Scientist: The target is the PASTA domain of the Mycobacterium tuberculosis serine/threonine-protein kinase PknB: GPEQREIPDVSTLTYAEAVKKLTAAGFGRFKQANSPSTPELVGKVIGTNPPANQTSAITNVVIIIVGS

The starting antibody Fv has heavy (HC) and light (LC) chains, each numbered sequentially: VH: EVQLVESGGGLVQPGGSLRLSCAASGFTLSDYIMNWVRQAPGKGLEWVGEIYFPVRGGTTHYAESVKGRFTISRDDSKNSLYLQMNSLKTEDTAVYYCARDGNGYDGSSGDYDGLDPWGQGTTVTVSS VL: DIVMTQTPLSLSVTPGQPASISCKSSQSSLGNLVKISPNWVLQKPGQSPQRLIYEVSKRDSGVPDRFSGSGSGTDFTLKISRVEAEDVGVYYCMQSLEDPTFGQGTKLEIK

Backbone model:
């Protein structure tokens, strides 16, 4: 089956920085989603799906949730 | 003016091959996730596959119904997307659309879920 | 895959009357940590699909204000406050947060 890796914590990064870190960890499919946030978190990653520290196949999409 | 224009459709026999093209204007195609979606006569919309922006080579992903038979590629110098269709079946008869995902490489699009724009479509008929 | 389920599949409306289309999403196999934010697409007869509503409730450019989207969680609605003849076509709810998936479509006709 596809190789499995832990999803690194990318919270507080920008979207572009999160993509870079996830790519370094072996993931290659990313989509951005927005979620309402406090003003200081606007434009920052607040989490991912699957969440940080969960194992996922590197072929799965990682949804990068950005504060808006 | 953001536009997508598909071409390359036609009549082909079962087992044959066909290559569709999608020319983009008004944006840099390789900055976005791009999709092919099809619609069989009288039926709804069915996703065919996608190609990601080229972070370390740009990955592709396909619906099970076409996996192993269809290949999505892009040519950045022509700002164009392609769908190579092999081993065609009568069930592949449809209008084929290309569509841009709101997700861009750097998050600059602002529309992160959904497909916009869509092309006008190109018709593929697989018949004996 | 996220399954999008529309009701009704067909709707016949007297001009000037309201119309309402429901869309229910399944949750991602990856859990419920991310909200599904469906968009609505209209395909008029003989035309390609066009986006009407994105991010649940935001109207695309040029879409009349008689169209409105709403919902949260897994239950979403498209409303047309006063149907006009130009509104005929097939309406799809869809998501592209993961691999794109579409509802079955709702055919809107004028009575």
């Amino acid at each position: 089956g596809p190789e499995q890796r832990e999803i690194p914590d990318v919270s507080t990064l920008t979207y572009a920085e999160a993509v870079k870190k996830l790519t370094a960890a072996g993931f290659g499919r990313f989509k951005q989603a927005n979620s309402p946030s406090t003003p200081e978190l606007v434009g920052k990653v607040i989490g991912t799906n699957p969440p940080a520290n969960q194992t996922s196949a590197i072929t799965n999409v990682v949804i990068i949730i950005v504060g808006s | 003016e953001v536009q997508l224009v598909e071409s390359g459709g036609g009549l082909v026999q079962p087992g044959g091959s066909l290559r569709l093209s999608c020319a983009a204007s008004g944006f840099t195609l390789s900055d976005y996730i791009m999709n092919w979606v099809r619609q069989a006569p009288g039926k709804g919309l069915e996703w065919v596959g996608e190609i990601y922006f080229p972070v370390r080579g740009g990955t592709t992903h396909y619906a099970e119904s076409v996996k192993g038979r269809f290949t999505i590629s892009r040519d950045d110098s022509k700002n164009s997307l392609y769908l190579q269709m092999n081993s065609l079946k009568t069930e592949d008869t449809a209008v084929y659309y290309c569509a841009r995902d709101g997700n861009g490489y750097d998050g600059s699009s602002g529309d992160y879920d959904g497909l916009d724009p869509w092309g006008q479509g190109t018709t593929v008929t697989v018949s004996s | 895959d996220i399954v999008m389920t529309q009701t009704p599949l067909s709707l016949s409306v007297t001009p000037g009357q309201p119309a309402s289309i429901s869309c229910k999403s399944s949750q991602s196999s990856l859990g419920n940590l991310v909200k599904i934010s469906p968009n609505w697409v209209l395909q008029k007869p003989g035309q390609s699909p066009q986006r009407l509503i994105y991010e649940v409730s935001k109207r695309d450019s040029g879409v009349p204000d008689r169209f409105s989207g709403s919902g949260s969680g897994t239950d979403f609605t498209l409303k047309i406050s006063r149907v006009e003849a130009e509104d005929v076509g097939v309406y799809y709810c869809m998501q592209s947060l993961e691999d794109p998936t579409f509802g079955q479509g709702t055919k809107l006709e004028i009575k």

All structures and outcomes here are a model's predictions, plausible but never measured.

What happens with V to L at position 55 and R to L at position 56, in HC CDR2?

Colleague: The pair is probably damaging in the predictions, so the start remains the current lead. Both original residues rest against target T23. HC L56 spreads over target V19, T23 and F30, but HC L55 only grazes the helix, so the extra hydrophobic surface brings no apparent benefit.

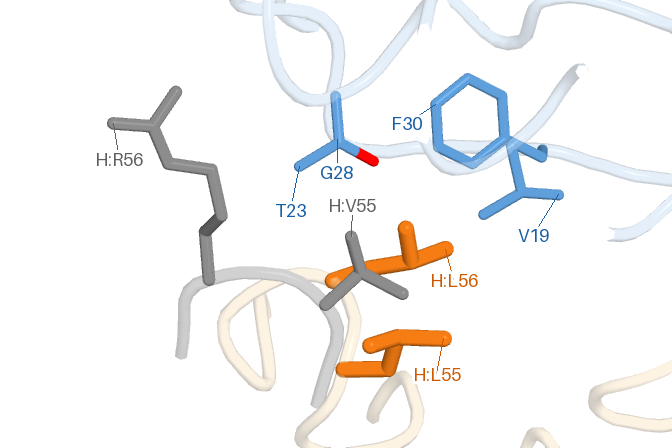
HC V to L at position 55 and R to L at position 56, with old side chains gray, new ones orange, and target V19, T23 and F30 blue. Each close-up shows one of several predicted models, with close polar atoms joined by dashes; a bond that most other predictions lack is treated as absent in the text.

Scientist: And in HC CDR3, N to E at position 103 with Y to W at position 105?

Colleague: That is a poorer predicted binder. HC N103 lies against target K31 and Q32, hydrogen bonding to the latter's backbone, while HC Y105 skims target Y15. The variant cannot be placed reliably, so its contacts offer no explanation.

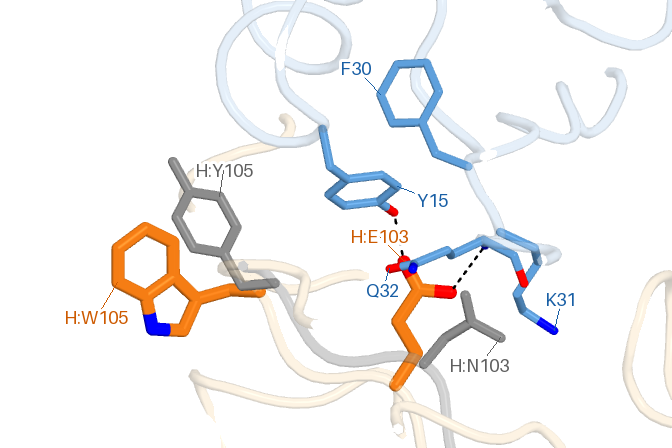
The edits at HC 103 and 105, with target Y15, K31 and Q32.

Scientist: What about HC D to Y at positions 106 and 111, with LC S to K at position 37 and K to N at position 58?

Colleague: This step is predicted to be advantageous and becomes the current lead. HC Y106 brushes target Y15 as the aspartate did, HC Y111 just reaches target N34, and neither LC position holds a contact. Elsewhere, HC Y52, G104 and S108 gain hydrogen bonds to target F30, Y15 and Q32. The benefit may be indirect, through how the loops settle.

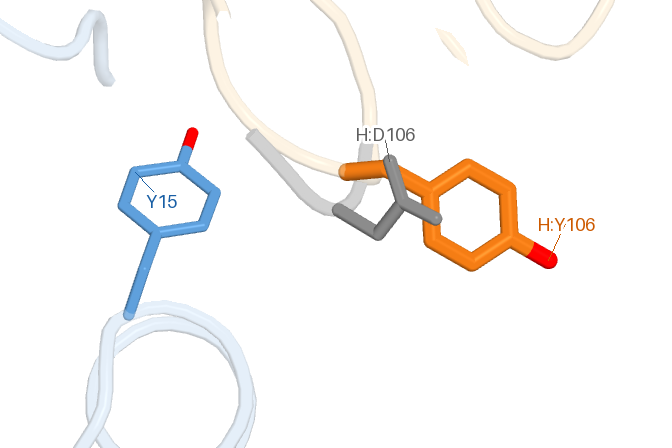
HC D to Y at position 106, beside target Y15.

Scientist: How about HC G to D at position 110 with LC E to G at position 98?

Colleague: It is probably a poorer predicted binder, and both edits are dropped. HC 110 loses its backbone hydrogen bond to target N34, and HC G104 its bond to target Y15. LC 98, in CDR3, still bonds to target K31 through its backbone. HC E50 regains a salt bridge to that lysine, so the contacts send mixed signals.

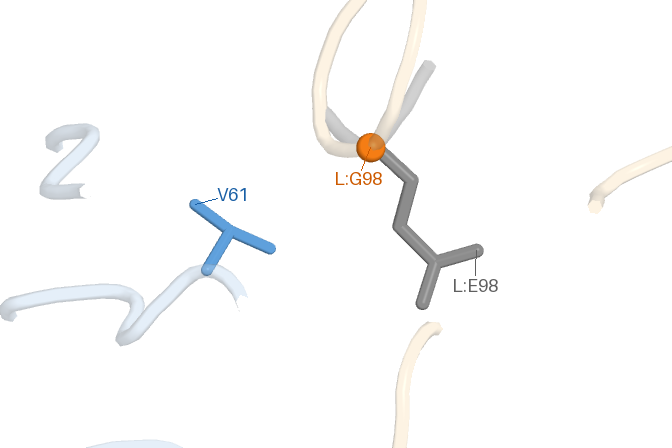
LC E to G at position 98, beside target V61.

Scientist: Suppose HC G to D at position 110 comes with HC N to S at position 103 and D to G at position 113?

Colleague: That gives a better predicted binder, and all three carry forward. The smaller HC S103 preserves asparagine's contacts with target K31 and Q32. HC D110 lets go of target N34, and HC 113 has no lasting contact either way. HC E50 bridges to target K31 here too, but it also does so in the previous step, so that alone cannot explain the gain.

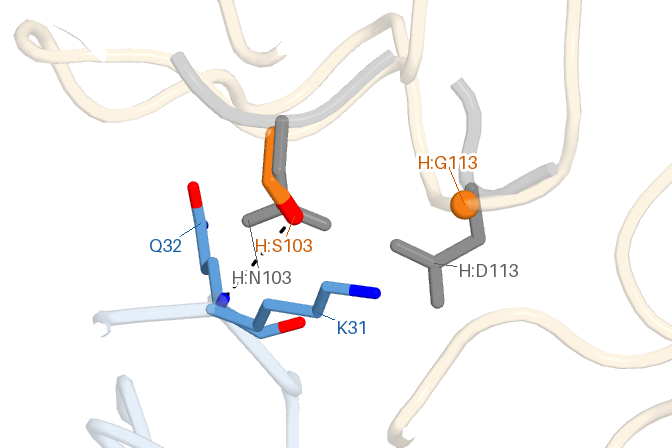
The edits at HC 103 and 113, with target K31 and Q32.

Scientist: What follows from HC Y to Q at position 52 and Y to R at position 105?

Colleague: A far better predicted binder, which becomes the current lead. HC Q52, in CDR2, stays against target R29 and F30 and hydrogen bonds to the F30 backbone, giving up tyrosine's bond to R29 and contact with K31. HC R105, like its predecessor, only skims target Y15. HC F53 now meets target V19, and HC Y111 meets target A33. A slim amide may fit this strand better than a ring, though the two edits are not separated.

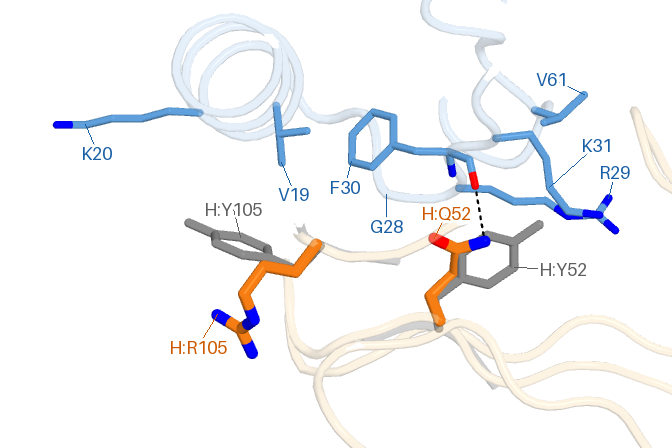
The edits at HC 52 and 105, with target V19, R29, F30 and K31.

Scientist: And HC V to L at position 55 with LC G to Q at position 31?

Colleague: Together they are predicted to be damaging. HC 55 moves from target F30 to the helix at V19 and K20, and HC F53 also leaves F30. LC 31 remains peripheral, near target N49. The longer leucine may shift HC CDR2 away from the strand.

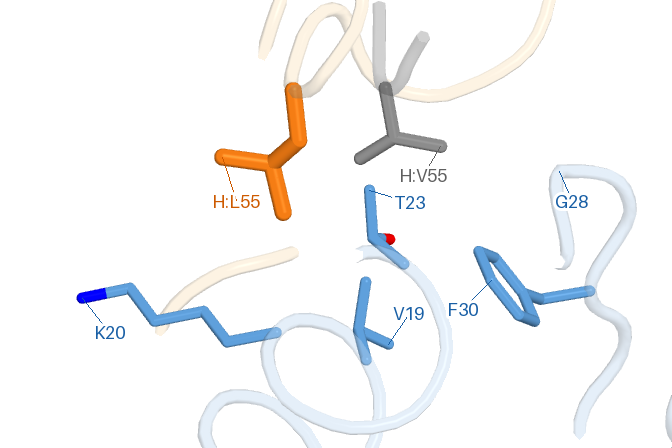
HC V to L at position 55, with target V19, K20 and F30.

Scientist: What of HC S to N at position 103 and Y to D at position 111, plus LC K to S at position 37 and P to T at position 100?

Colleague: The set is predicted to be tolerated, with no real change, so the current lead stays. HC N103 keeps serine's contacts, and the LC edits remove only glancing ones. HC D111 abandons target Q32, A33 and N34, but neighbouring HC Y112 takes over that surface, which may compensate. HC D101 also loses its salt bridge to target K31.

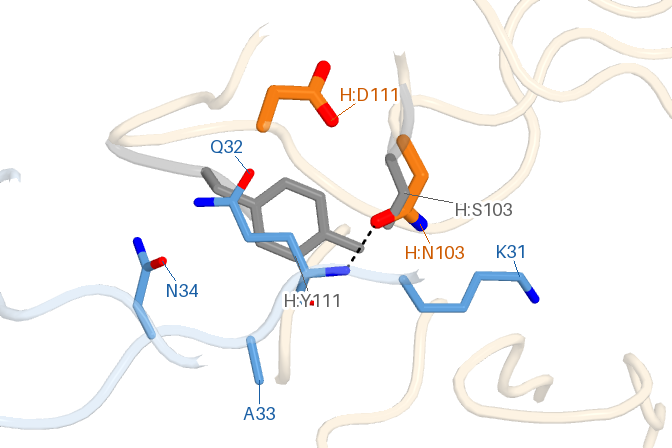
The edits at HC 103 and 111, along target K31 to N34.

Scientist: How do HC I to Y at position 33 and R to E at position 56 fare?

Colleague: They make a far poorer predicted binder. HC Y33, in CDR1, keeps contact with target K31 and adds hydrogen bonds to Y15 and Q32. HC 56 leaves target T23 and G26 for Y15, V19 and F30. Meanwhile HC E50 loses its bridge to target K31, and HC Q52 its packing against R29 and F30. The new contacts seem to come at the expense of central ones.

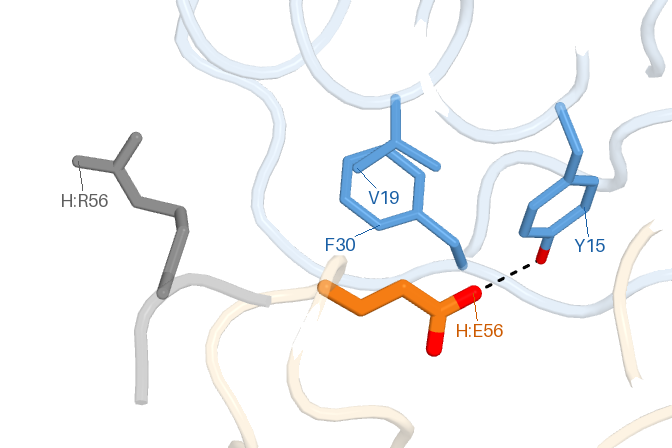
HC R to E at position 56, with target Y15, V19 and F30.

Scientist: Consider HC Q to Y at position 52, G to S at position 107 and Y to D at position 111, with LC K to S at position 37.

Colleague: This step is predicted to be severely damaging. HC Y52 still covers target R29 and F30 but lacks glutamine's backbone bond. HC S107 gains contact with target Y15 and Q32, while HC D111 and LC S37 disengage. Those two were tolerated in an earlier combination, so suspicion falls on HC 52, without proof.

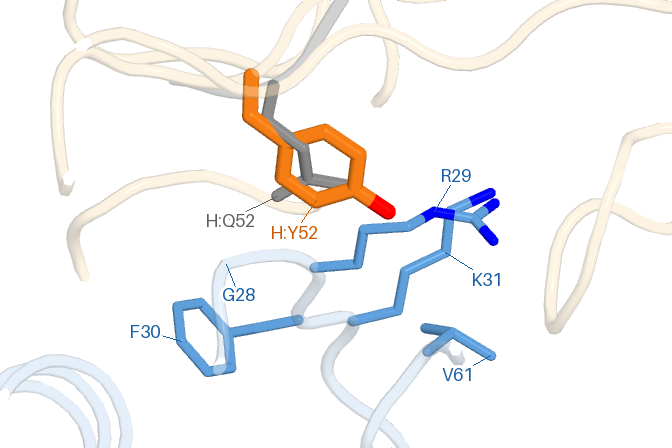
HC Q to Y at position 52, with target R29, F30 and K31.

Scientist: What about HC R to T at position 56 and T to L at position 59, with LC S to Q at position 96?

Colleague: The result is a poorer predicted binder. HC T56 trades target T23 and G26 for F30. HC L59 still touches target G28 but has no hydroxyl to bond to its backbone, while LC Q96 retains the backbone bond to target K31. Losing the hydrogen bonds to T23 and G28 may contribute, as may HC F53 and V55 leaving target F30.

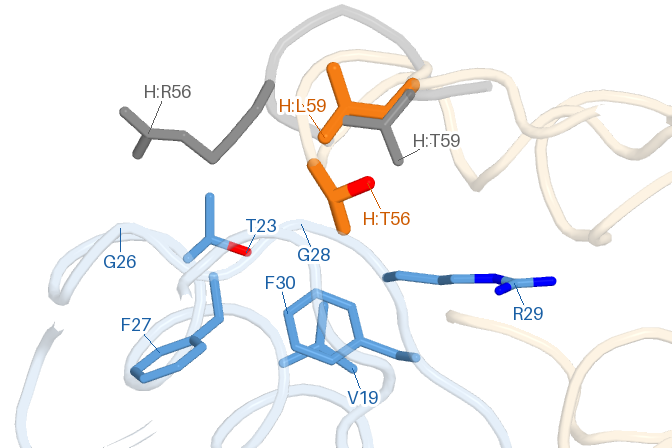
The edits at HC 56 and 59, with target T23, G26, G28 and F30.

Scientist: And HC S to N at position 103, G to W at position 104 and S to L at position 108, plus LC L to T at position 33?

Colleague: They are predicted to be damaging, with some doubt. HC N103 holds the same contacts, but three backbone hydrogen bonds disappear: HC 104 to target Y15, HC 108 to target N34, and LC 33 to target S35. Bulkier residues may distort a stretch of HC CDR3 that binds through its main chain.

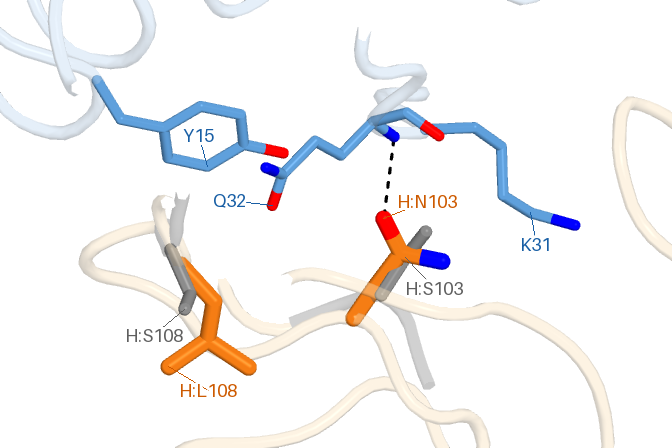
The edits at HC 103 and 108, with target Y15, K31 and Q32.

Scientist: What comes of HC Y to N at position 111, with LC V to L at position 34 and E to V at position 98?

Colleague: Probably a poorer predicted binder. HC N111 keeps the bond to target Q32 but no longer covers A33 and N34. LC L34 exchanges target I65 for I63, and LC V98 loses target V61. The lost packing may outweigh new contacts elsewhere in LC CDR1.

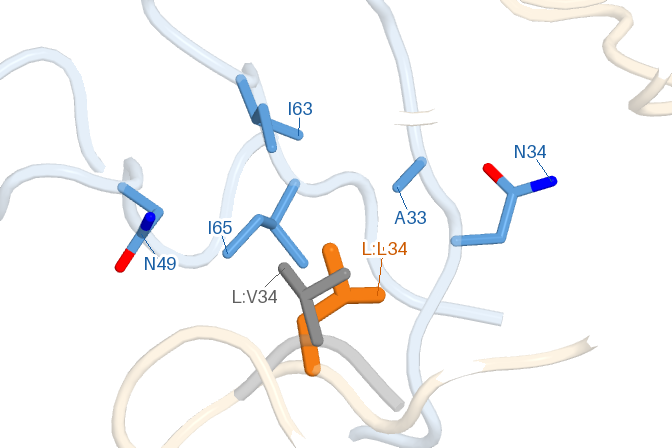
LC V to L at position 34, with target A33, I63 and I65.

Scientist: Take HC Q to Y at position 52, D to L at position 101 and R to Y at position 105, with LC E to G at position 98.

Colleague: That is a far poorer predicted binder, with no dependable placement on the target. It removes the HC Q52 amide that bonds to target F30, the HC D101 charge that pairs with target K31, and the LC E98 side chain lying on target V61. HC R105 had little contact to lose. Their individual effects cannot be separated.

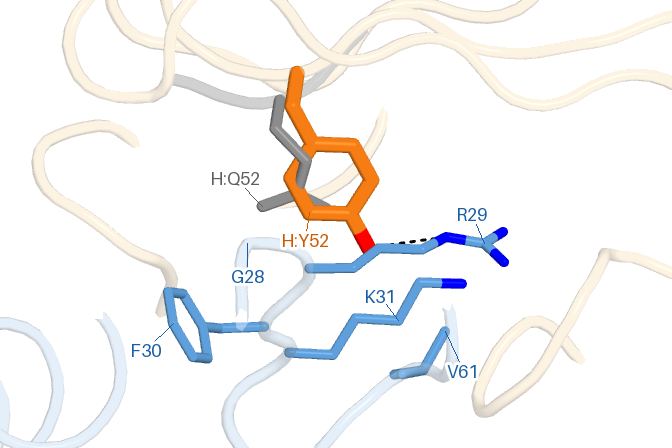
HC Q to Y at position 52, with target G28 to K31 and V61.

Scientist: What about HC E to Q at position 50 and LC L to N at position 30?

Colleague: The prediction is that they are severely damaging. HC E50 forms salt bridges with both target R29 and K31, whereas neutral glutamine keeps only a hydrogen bond to R29. LC 30 loses merely faint contacts with target N49 and I63, so the missing charge is the likelier cause.

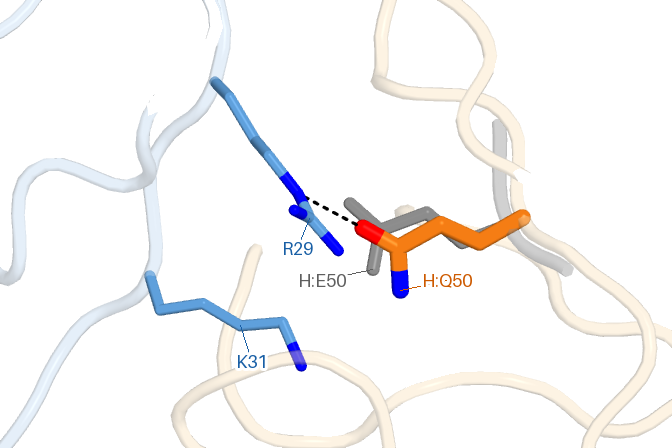
HC E to Q at position 50, with target R29 and K31.

Scientist: And HC R to D at position 56, Y to D at position 106 and G to S at position 107?

Colleague: These are predicted to be tolerated, about level with the current lead, which stays. HC D56 gives up arginine's hold on target T23 and G26, although HC V55 moves onto T23. HC 106 remains marginal, and HC S107 settles against target Y15. Arginine at HC 56 therefore appears dispensable in this setting.

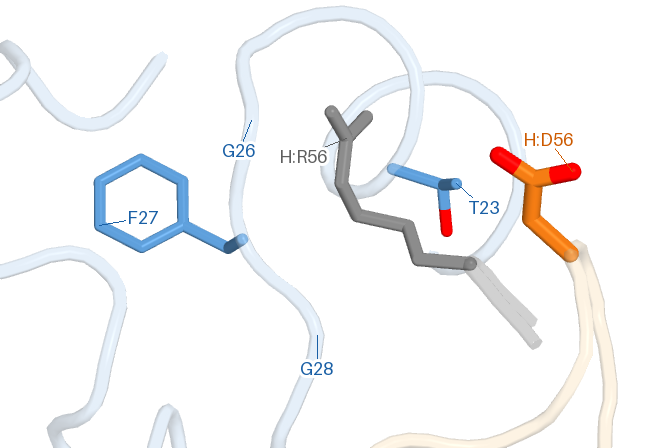
HC R to D at position 56, with target T23 and G26.

Scientist: Which design is best overall?

Colleague: The lead from the sixth step, a far better predicted binder than the start, with a confidently modelled interface. It carries HC Q52, S103, R105, Y106, D110, Y111 and G113, plus LC K37 and N58: VH: EVQLVESGGGLVQPGGSLRLSCAASGFTLSDYIMNWVRQAPGKGLEWVGEIQFPVRGGTTHYAESVKGRFTISRDDSKNSLYLQMNSLKTEDTAVYYCARDGSGRYGSSDYYGGLDPWGQGTTVTVSS VL: DIVMTQTPLSLSVTPGQPASISCKSSQSSLGNLVKIKPNWVLQKPGQSPQRLIYEVSNRDSGVPDRFSGSGSGTDFTLKISRVEAEDVGVYYCMQSLEDPTFGQGTKLEIK

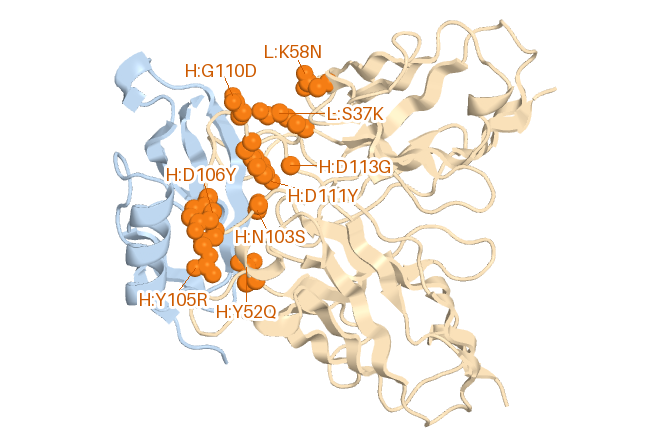
The final complex, with the target pale blue, the binder pale orange and side chains that differ from the start as orange spheres.

Scientist: So what does this target want from a binder?

Colleague: The predictions favor acidic side chains facing target R29 and K31, especially HC E50, supported by HC D101 and LC D99. They also favor hydrogen bonds to that strand's backbone, from glutamine at HC 52 and serine or asparagine at HC 103, with threonine at HC 59 reaching target G28.

Around that centre, HC F53 and V55 provide hydrophobic cover for target F30, as LC L33 and V34 do for target I65. A tyrosine at HC 111 or 112 lies over target Q32 to N34, and small residues at HC 104 and 108 offer their backbones.

Because the edits come in groups, the cautions are inferences: avoid neutralizing HC 50, restoring tyrosine at HC 52, or adding bulk at HC 33, 55 and 104, and distrust new peripheral contacts that loosen the modelled hold on target R29, F30 and K31.